Antibody mutations against the inhibitor I9 domain of subtilisin-like protease 9

The surface this antibody Fv covers is formed by two helical stretches and their neighbouring loops on the inhibitor I9 domain of subtilisin-like protease 9 from Arthroderma otae. It mixes acidic, nonpolar and basic side chains.

Target sequence: SYIVVMKGAVTEAEFKDHQVWASRIHRRSKRDGAADGLDGLKTTFDFQGFKAYCGTFDKESIERITRSSDVDYVEADRVVKM

Starting antibody: VH: QVQLQESGPGLVKPSETLSLTCTVSGGPINEESVHWGWIRQPPGKGLEWIGSIDSIGKTYYNPSLKSRVTISVDTSKNQFSLKMNSMTAADTAVYYCAREGTFLELDDYTQYLYLFDYWGQGTLVTVSS VL: QSALTQPPSVSGAPGQRVAISCTGSSANSGDLDDVHWYQQLPRTAPKLLIYGSSNRPSGVPDRFSGSQSGTSASLVITGLQPEDEADYFCQSYEHAIKISVFGTGTKVTVL

All structures and binding effects here are computed, and only experiments could confirm them. Numbering is sequential along each chain and follows no antibody scheme. Antibody residues are labelled heavy-chain or light-chain, and all others are the target's. Each variant is compared with the parent sequence, the best design up to that point.

Q: What do heavy-chain Y60→F / light-chain K98→L do to the starting antibody?

A: Predicted binding is reduced. Light-chain K98 forms salt bridges with target E14 and D70, which leucine cannot make, while heavy-chain Y60 only grazes E14. The variant has no reliable pose, so blaming the lost charge is an inference. Neither mutation is kept.

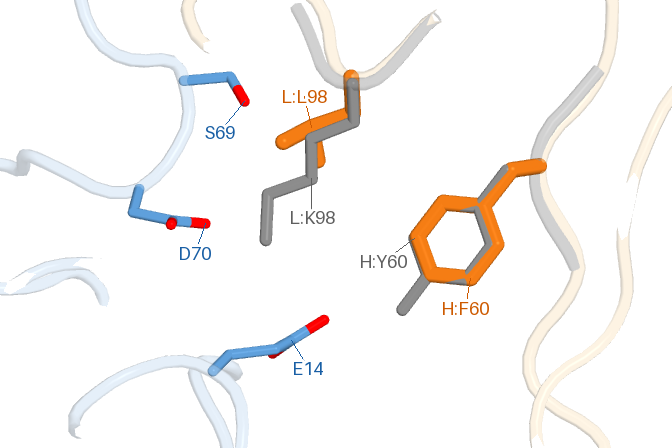
Light-chain K98→L / heavy-chain Y60→F on the parent's pose near target E14, S69 and D70, with old side chains gray, new ones orange and target residues blue. Here and below, any dashes link polar atoms that lie close in one sampled model; the discussion ignores those that don't recur across predictions.

Q: How does heavy-chain N30→S / light-chain D31→P compare?

A: Predicted binding is essentially unchanged, and the parent sequence stays. The proline rests against E60, where the aspartate only brushes R64, and heavy-chain position 30 has no stable contact either way. Light-chain D33 gains a hydrogen bond to W21, perhaps offset by contacts lost at E14.

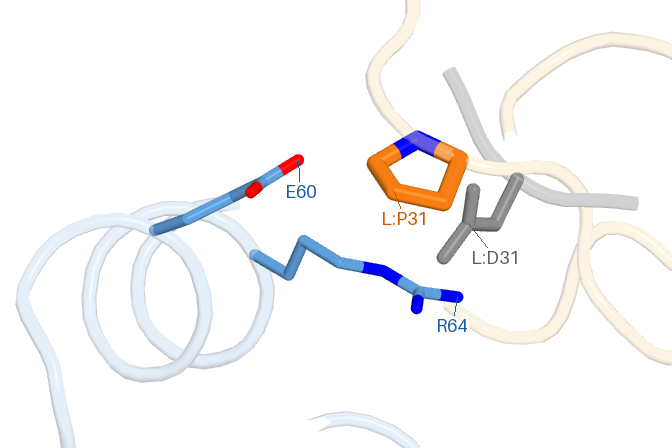
Light-chain D31→P beside target E60 and R64.

Q: What happens with light-chain D31→Y / L32→W?

A: The variant ranks about level and is not kept. The tyrosine lies against W21, I25, R28 and R64 and hydrogen-bonds to R28, yet this added contact brings no evident gain. Light-chain position 32 bonds to R28 through its backbone, which tryptophan does just as leucine does.

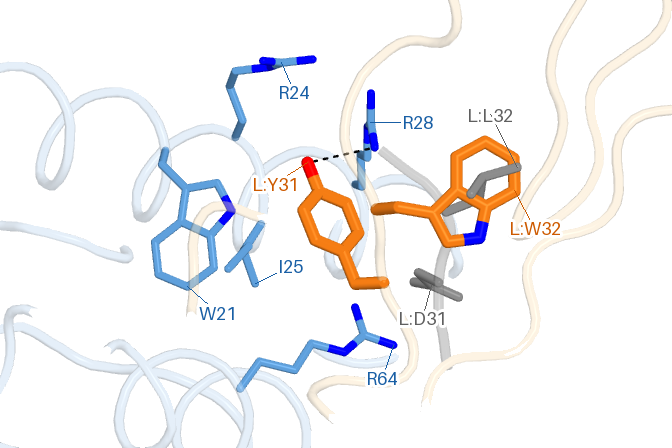
Light-chain D31→Y / L32→W with target W21, I25, R28 and R64.

Q: What is the effect of heavy-chain Y112→F / light-chain D31→T?

A: Computed binding holds about steady, so the parent sequence remains. Heavy-chain Y112 sits against D17 and V20. Phenylalanine could preserve that packing, and light-chain D31 has little contact to lose, but the variant's placement is too uncertain to confirm this.

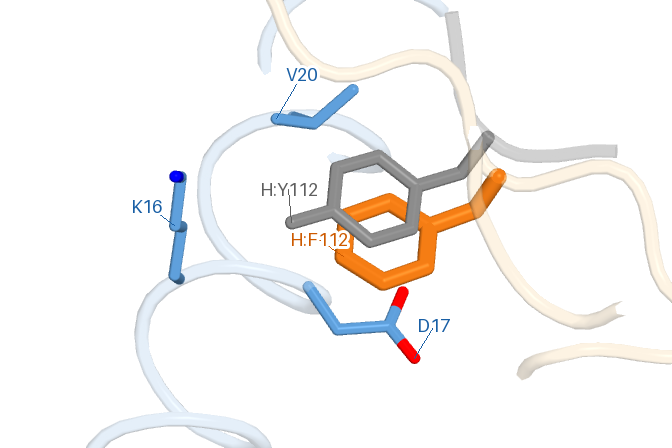
Heavy-chain Y112→F near target K16, D17 and V20.

Q: How does heavy-chain Y112→E / light-chain N28→G fare?

A: It ranks lower and is dropped. Glutamate removes the ring that covers D17 and V20 and may be repelled by D17. Light-chain N28 only skims R67, though glycine could loosen its loop. Without a dependable pose, both explanations are tentative.

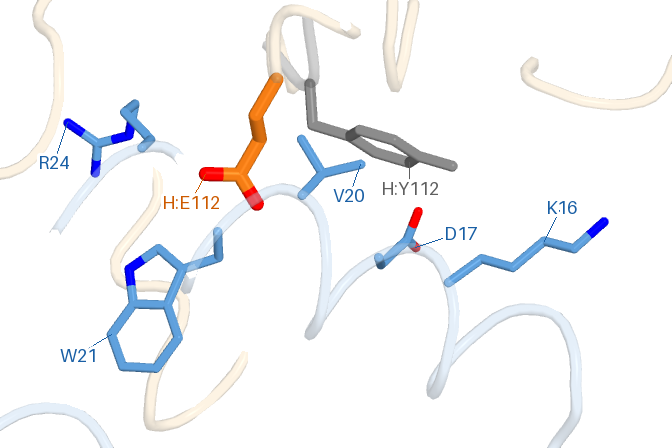
Heavy-chain Y112→E with target D17, V20, W21 and R24.

Q: What follows from heavy-chain K58→L / Y114→V?

A: Computed binding goes down, and the parent sequence stands. The lysine forms a salt bridge with E14, and the tyrosine packs against D17 and hydrogen-bonds to it. The variant cannot be placed reliably, but its nonpolar replacements can supply neither polar interaction.

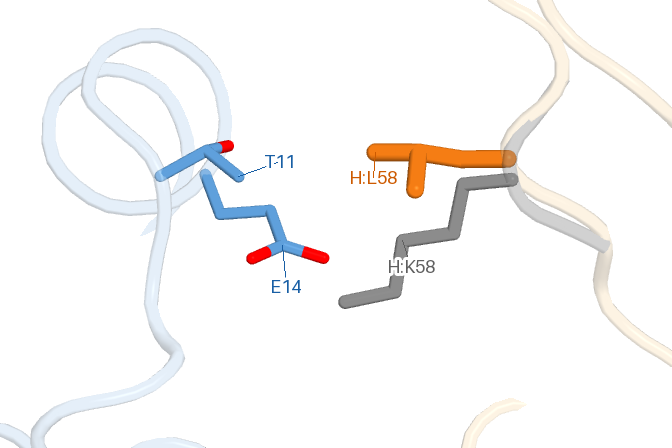
Heavy-chain K58→L on the parent's pose, near target T11 and E14.

Q: What about heavy-chain D54→Y / F103→Y?

A: The pair is computed to be favorable and enters the parent sequence. Heavy-chain Y54 packs against E14, where the aspartate has no lasting contact. Removing a negative charge near an acidic patch may also help. Heavy-chain position 103 shows no stable contact before or after, though a contribution cannot be excluded.

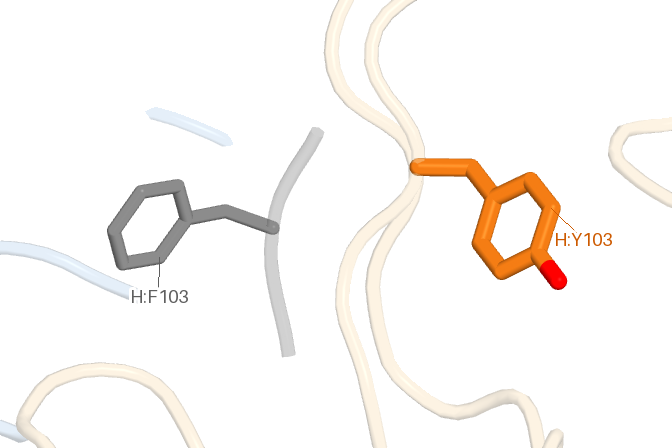
Heavy-chain F103→Y, with the parent laid onto the new pose and no target residue close enough to draw.

Q: How does the design respond to light-chain G30→E / H95→F?

A: The modelled interface improves, and both mutations carry forward. The glutamate forms salt bridges with R64 and R67, which glycine cannot reach. In the parent, the histidine touches W21 and hydrogen-bonds to S68 and D70; phenylalanine instead lies against D17, H18 and W21, a partly aromatic site that plausibly suits it. Light-chain D31 also gains a salt bridge to R28 and a backbone hydrogen bond to R64.

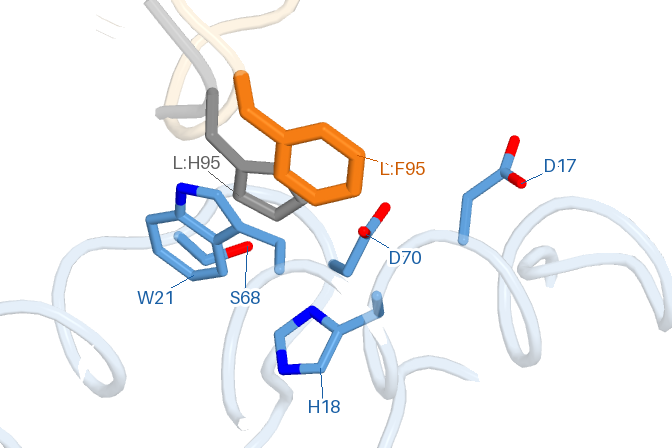
Light-chain H95→F among target D17, H18, W21, S68 and D70.

Q: What do heavy-chain T102→L / Q111→E bring?

A: Predicted binding stays about the same, and neither is adopted. The glutamate exchanges glutamine's packing against R24 for a salt bridge with R27, while heavy-chain position 102 remains unengaged. Light-chain D34 gains a bridge to R28, but light-chain D31 loses its bonds to R28 and R64, and heavy-chain Y114 its bond to D17. Gains and losses may cancel.

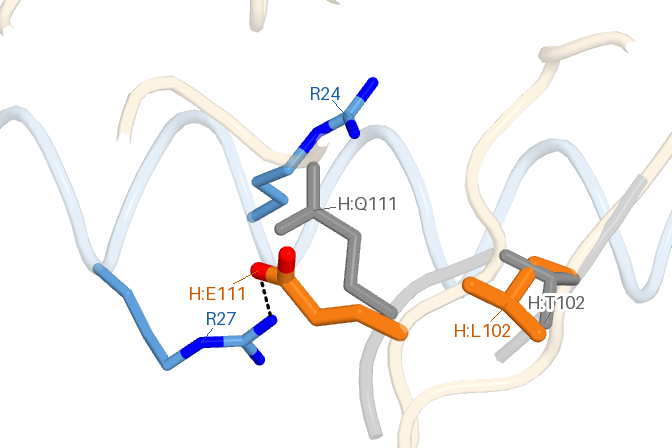
Heavy-chain Q111→E / T102→L with target R24 and R27, the parent laid onto the new pose.

Q: Where does heavy-chain Q111→L / light-chain D31→N rank?

A: It ranks far lower and is discarded. Asparagine lacks the charge with which light-chain D31 pairs with R28, and leucine replaces a polar side chain resting against R24. Both plausibly suit the arginines less well, but no trustworthy pose emerges and their effects cannot be separated.

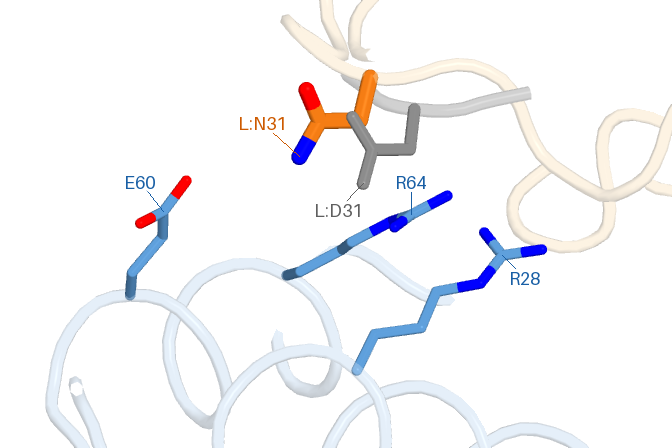
Light-chain D31→N near target R28, E60 and R64.

Q: What is the result of heavy-chain Y112→L / Y114→T?

A: The pair is computed to be unfavorable and is left behind. Leucine packs against D17 and V20, where the parent's tyrosine now only grazes D17. Threonine, however, loses the hydrogen bond to D17, probably being too short, and light-chain D31 loses its bonds to R28 and R64.

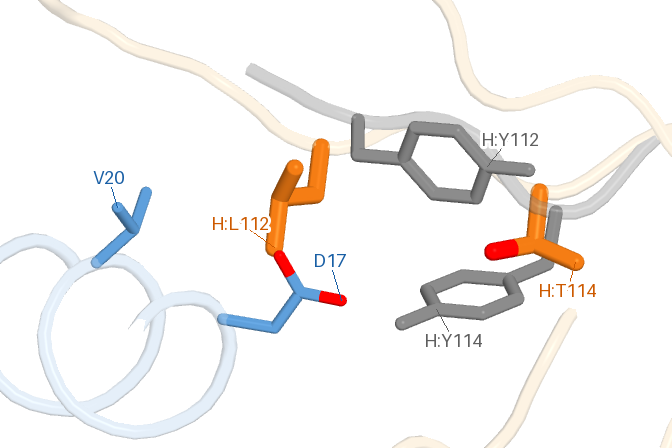
Heavy-chain Y112→L / Y114→T with target D17 and V20, the parent laid onto the new pose.

Q: What comes of heavy-chain E32→S / heavy-chain Q111→E / light-chain D31→P?

A: Computed binding goes up, making this the parent sequence. Heavy-chain E111 keeps the packing against R24 and forms salt bridges with R24, R27 and R28. The proline gives up the aspartate's bonds and rests against R64, while light-chain D33 shifts from R64 to R24 and R28, and light-chain D34 picks up R28. The serine has no stable contact, and heavy-chain Y114 loses its bond to D17. The glutamate and proline each appear earlier in neutral variants, so their value may depend on the surrounding sequence.

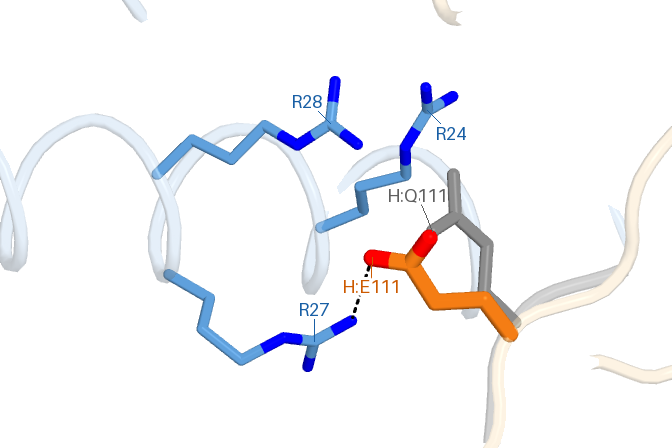
Heavy-chain Q111→E with target R24, R27 and R28, the parent laid onto the new pose.

Q: How does light-chain F95→K / A96→L perform?

A: The modelled interface deteriorates sharply, and the variant is rejected. Lysine removes the ring that meets D17, H18 and W21. The alanine hydrogen-bonds to S69 through its backbone, a close approach that bulkier leucine might obstruct. No reliable pose is available to check this.

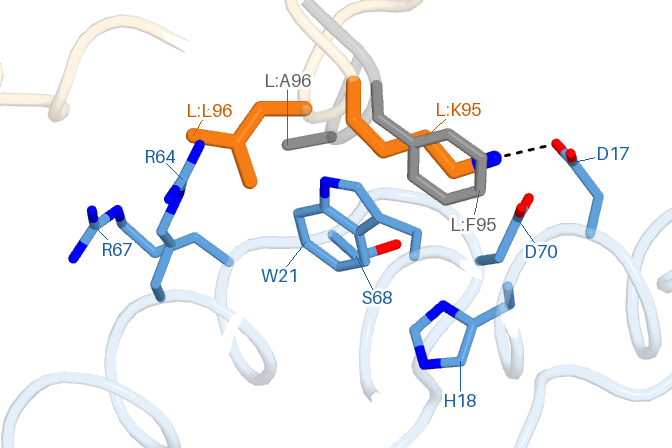
Light-chain F95→K / A96→L near target D17, H18, W21 and S68.

Q: What happens with heavy-chain Y60→R / light-chain P31→Y / light-chain I97→W?

A: Predicted binding is greatly reduced, so none is kept. Arginine loses the hydrogen bond from heavy-chain Y60 to E14, and the new tyrosine only brushes E60 and R64 in place of proline's packing. Light-chain E30 loses its bridge to R64, and packing is lost at T11 and D17. Tryptophan's closer contact with S69 and regained bonds to E14 and D17 evidently do not compensate.

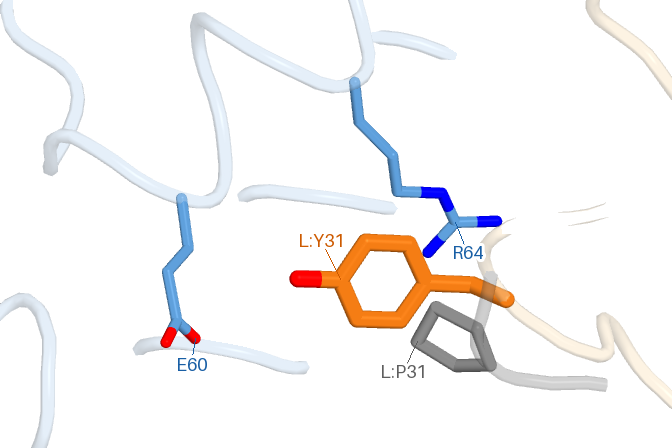
Light-chain P31→Y beside target E60 and R64.

Q: And light-chain F95→L / A96→M?

A: Computed binding goes down steeply, and the parent sequence stays. Leucine is nonpolar but lacks the flat ring that lies against H18 and W21, and methionine may crowd the backbone contact with S69. The pose is uncertain, and with both positions again changing together, either could be responsible.

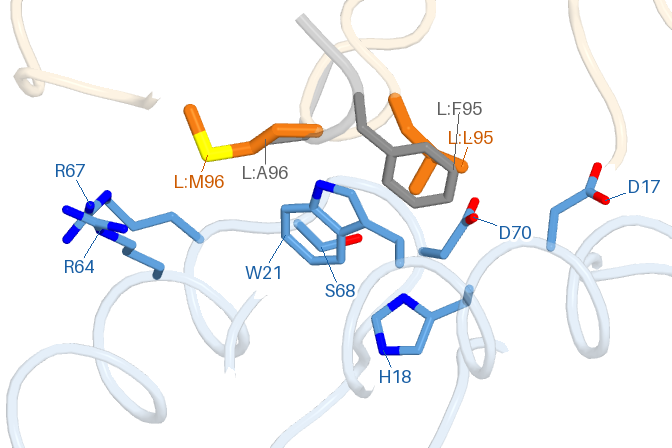
Light-chain F95→L / A96→M near target D17, H18, W21 and S68.

Q: What is the effect of heavy-chain K58→R / T102→L / T110→L / L115→N?

A: Predicted binding is improved, and all four carry forward. Arginine retains lysine's packing and salt bridge at E14 and adds a hydrogen bond to the backbone of A9. Heavy-chain L110 finds a nonpolar partner in V20 and heavy-chain L102 grazes D17, where neither threonine holds a contact; heavy-chain position 115 stays unengaged. Heavy-chain Y54 gains packing against A13 and heavy-chain Y112 against W21 and R24, although light-chain D33 loses its bridge to R28. No single mutation can take the credit.

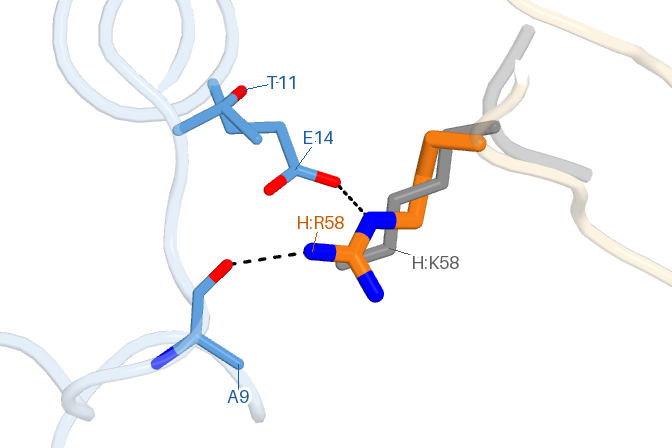
Heavy-chain K58→R with target A9, T11 and E14.

Q: How does heavy-chain E100→L / light-chain P57→A compare?

A: It ranks higher and becomes the parent sequence. Neither position holds a stable target contact before or after, although heavy-chain Y54 gains packing against D17. The contacts do not really explain the result; an indirect effect on loop shape or charge is possible.

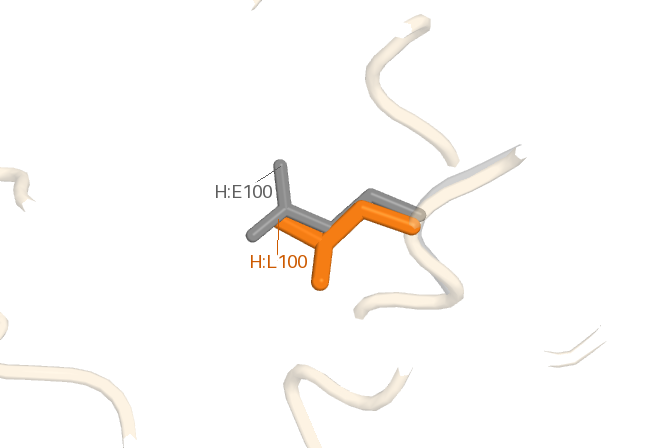
Heavy-chain E100→L, with no target residue close enough to draw.

Q: What do heavy-chain L102→T / heavy-chain Y109→K / light-chain E30→L do?

A: Together they are computed to be unfavorable and are not retained. Lysine puts a positive charge beside R27, where tyrosine packs. Light-chain L30 touches R64 but forfeits the salt bridges to R64 and R67. Threonine loses a glancing contact with D17, and heavy-chain Y54 loses its contacts with A13 and D17. Poorer charge matching is a likely contributor.

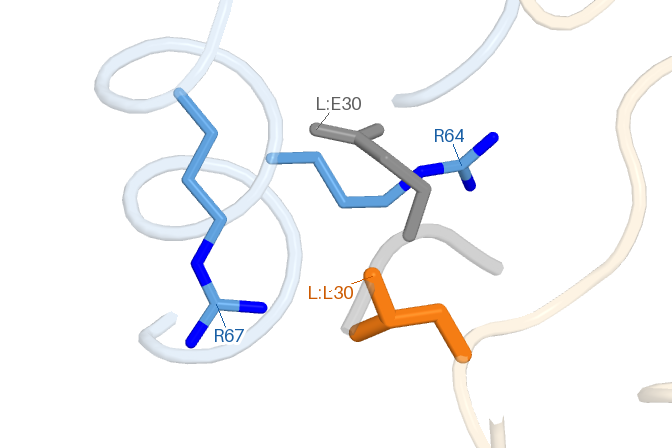
Light-chain E30→L with target R64 and R67, the parent laid onto the new pose.

The best design overall carries heavy-chain E32→S / D54→Y / K58→R / E100→L / T102→L / F103→Y / T110→L / Q111→E / L115→N and light-chain G30→E / D31→P / P57→A / H95→F. It ranks far higher than the start, and its interface is predicted with confidence.

Final antibody: VH: QVQLQESGPGLVKPSETLSLTCTVSGGPINESSVHWGWIRQPPGKGLEWIGSIYSIGRTYYNPSLKSRVTISVDTSKNQFSLKMNSMTAADTAVYYCARLGLYLELDDYLEYLYNFDYWGQGTLVTVSS VL: QSALTQPPSVSGAPGQRVAISCTGSSANSEPLDDVHWYQQLPRTAPKLLIYGSSNRASGVPDRFSGSQSGTSASLVITGLQPEDEADYFCQSYEFAIKISVFGTGTKVTVL

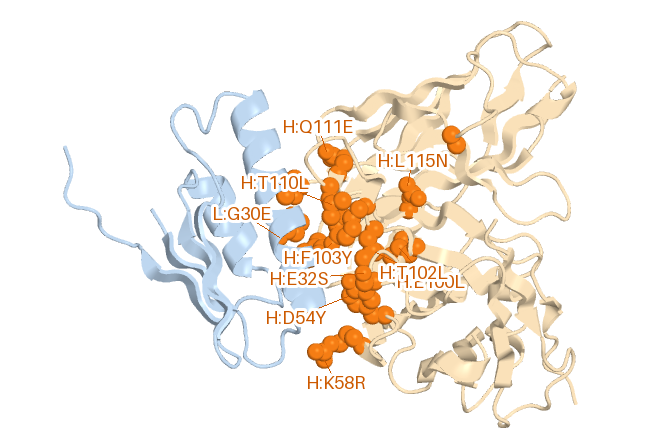
The final complex, with the target pale blue, the antibody pale orange and side chains that differ from the start as orange spheres.

The predictions favor a binder that matches each part of this surface. Against the target's arginines they favor acids: light-chain E30 for R64 and R67, and light-chain D33, light-chain D34 and heavy-chain E111 around R24 and R28. Against the target's acids they favor positive charges and tyrosine hydroxyls: heavy-chain R58 and Y60 at E14, light-chain K98 at D70, and heavy-chain Y54 and Y103, which both hydrogen-bond to D17 in the final model.

Between these regions, H18, V20 and W21 are best met by aromatic or nonpolar side chains at light-chain position 95 and heavy-chain positions 110 and 112, with a small light-chain A96 bonding to S69 through its backbone. The predictions disfavor replacing light-chain F95 and A96 together, trading salt bridges for leucine, and placing like charges beside D17 or R27. Because every variant combines mutations, these preferences are firmer as a pattern than at any single position.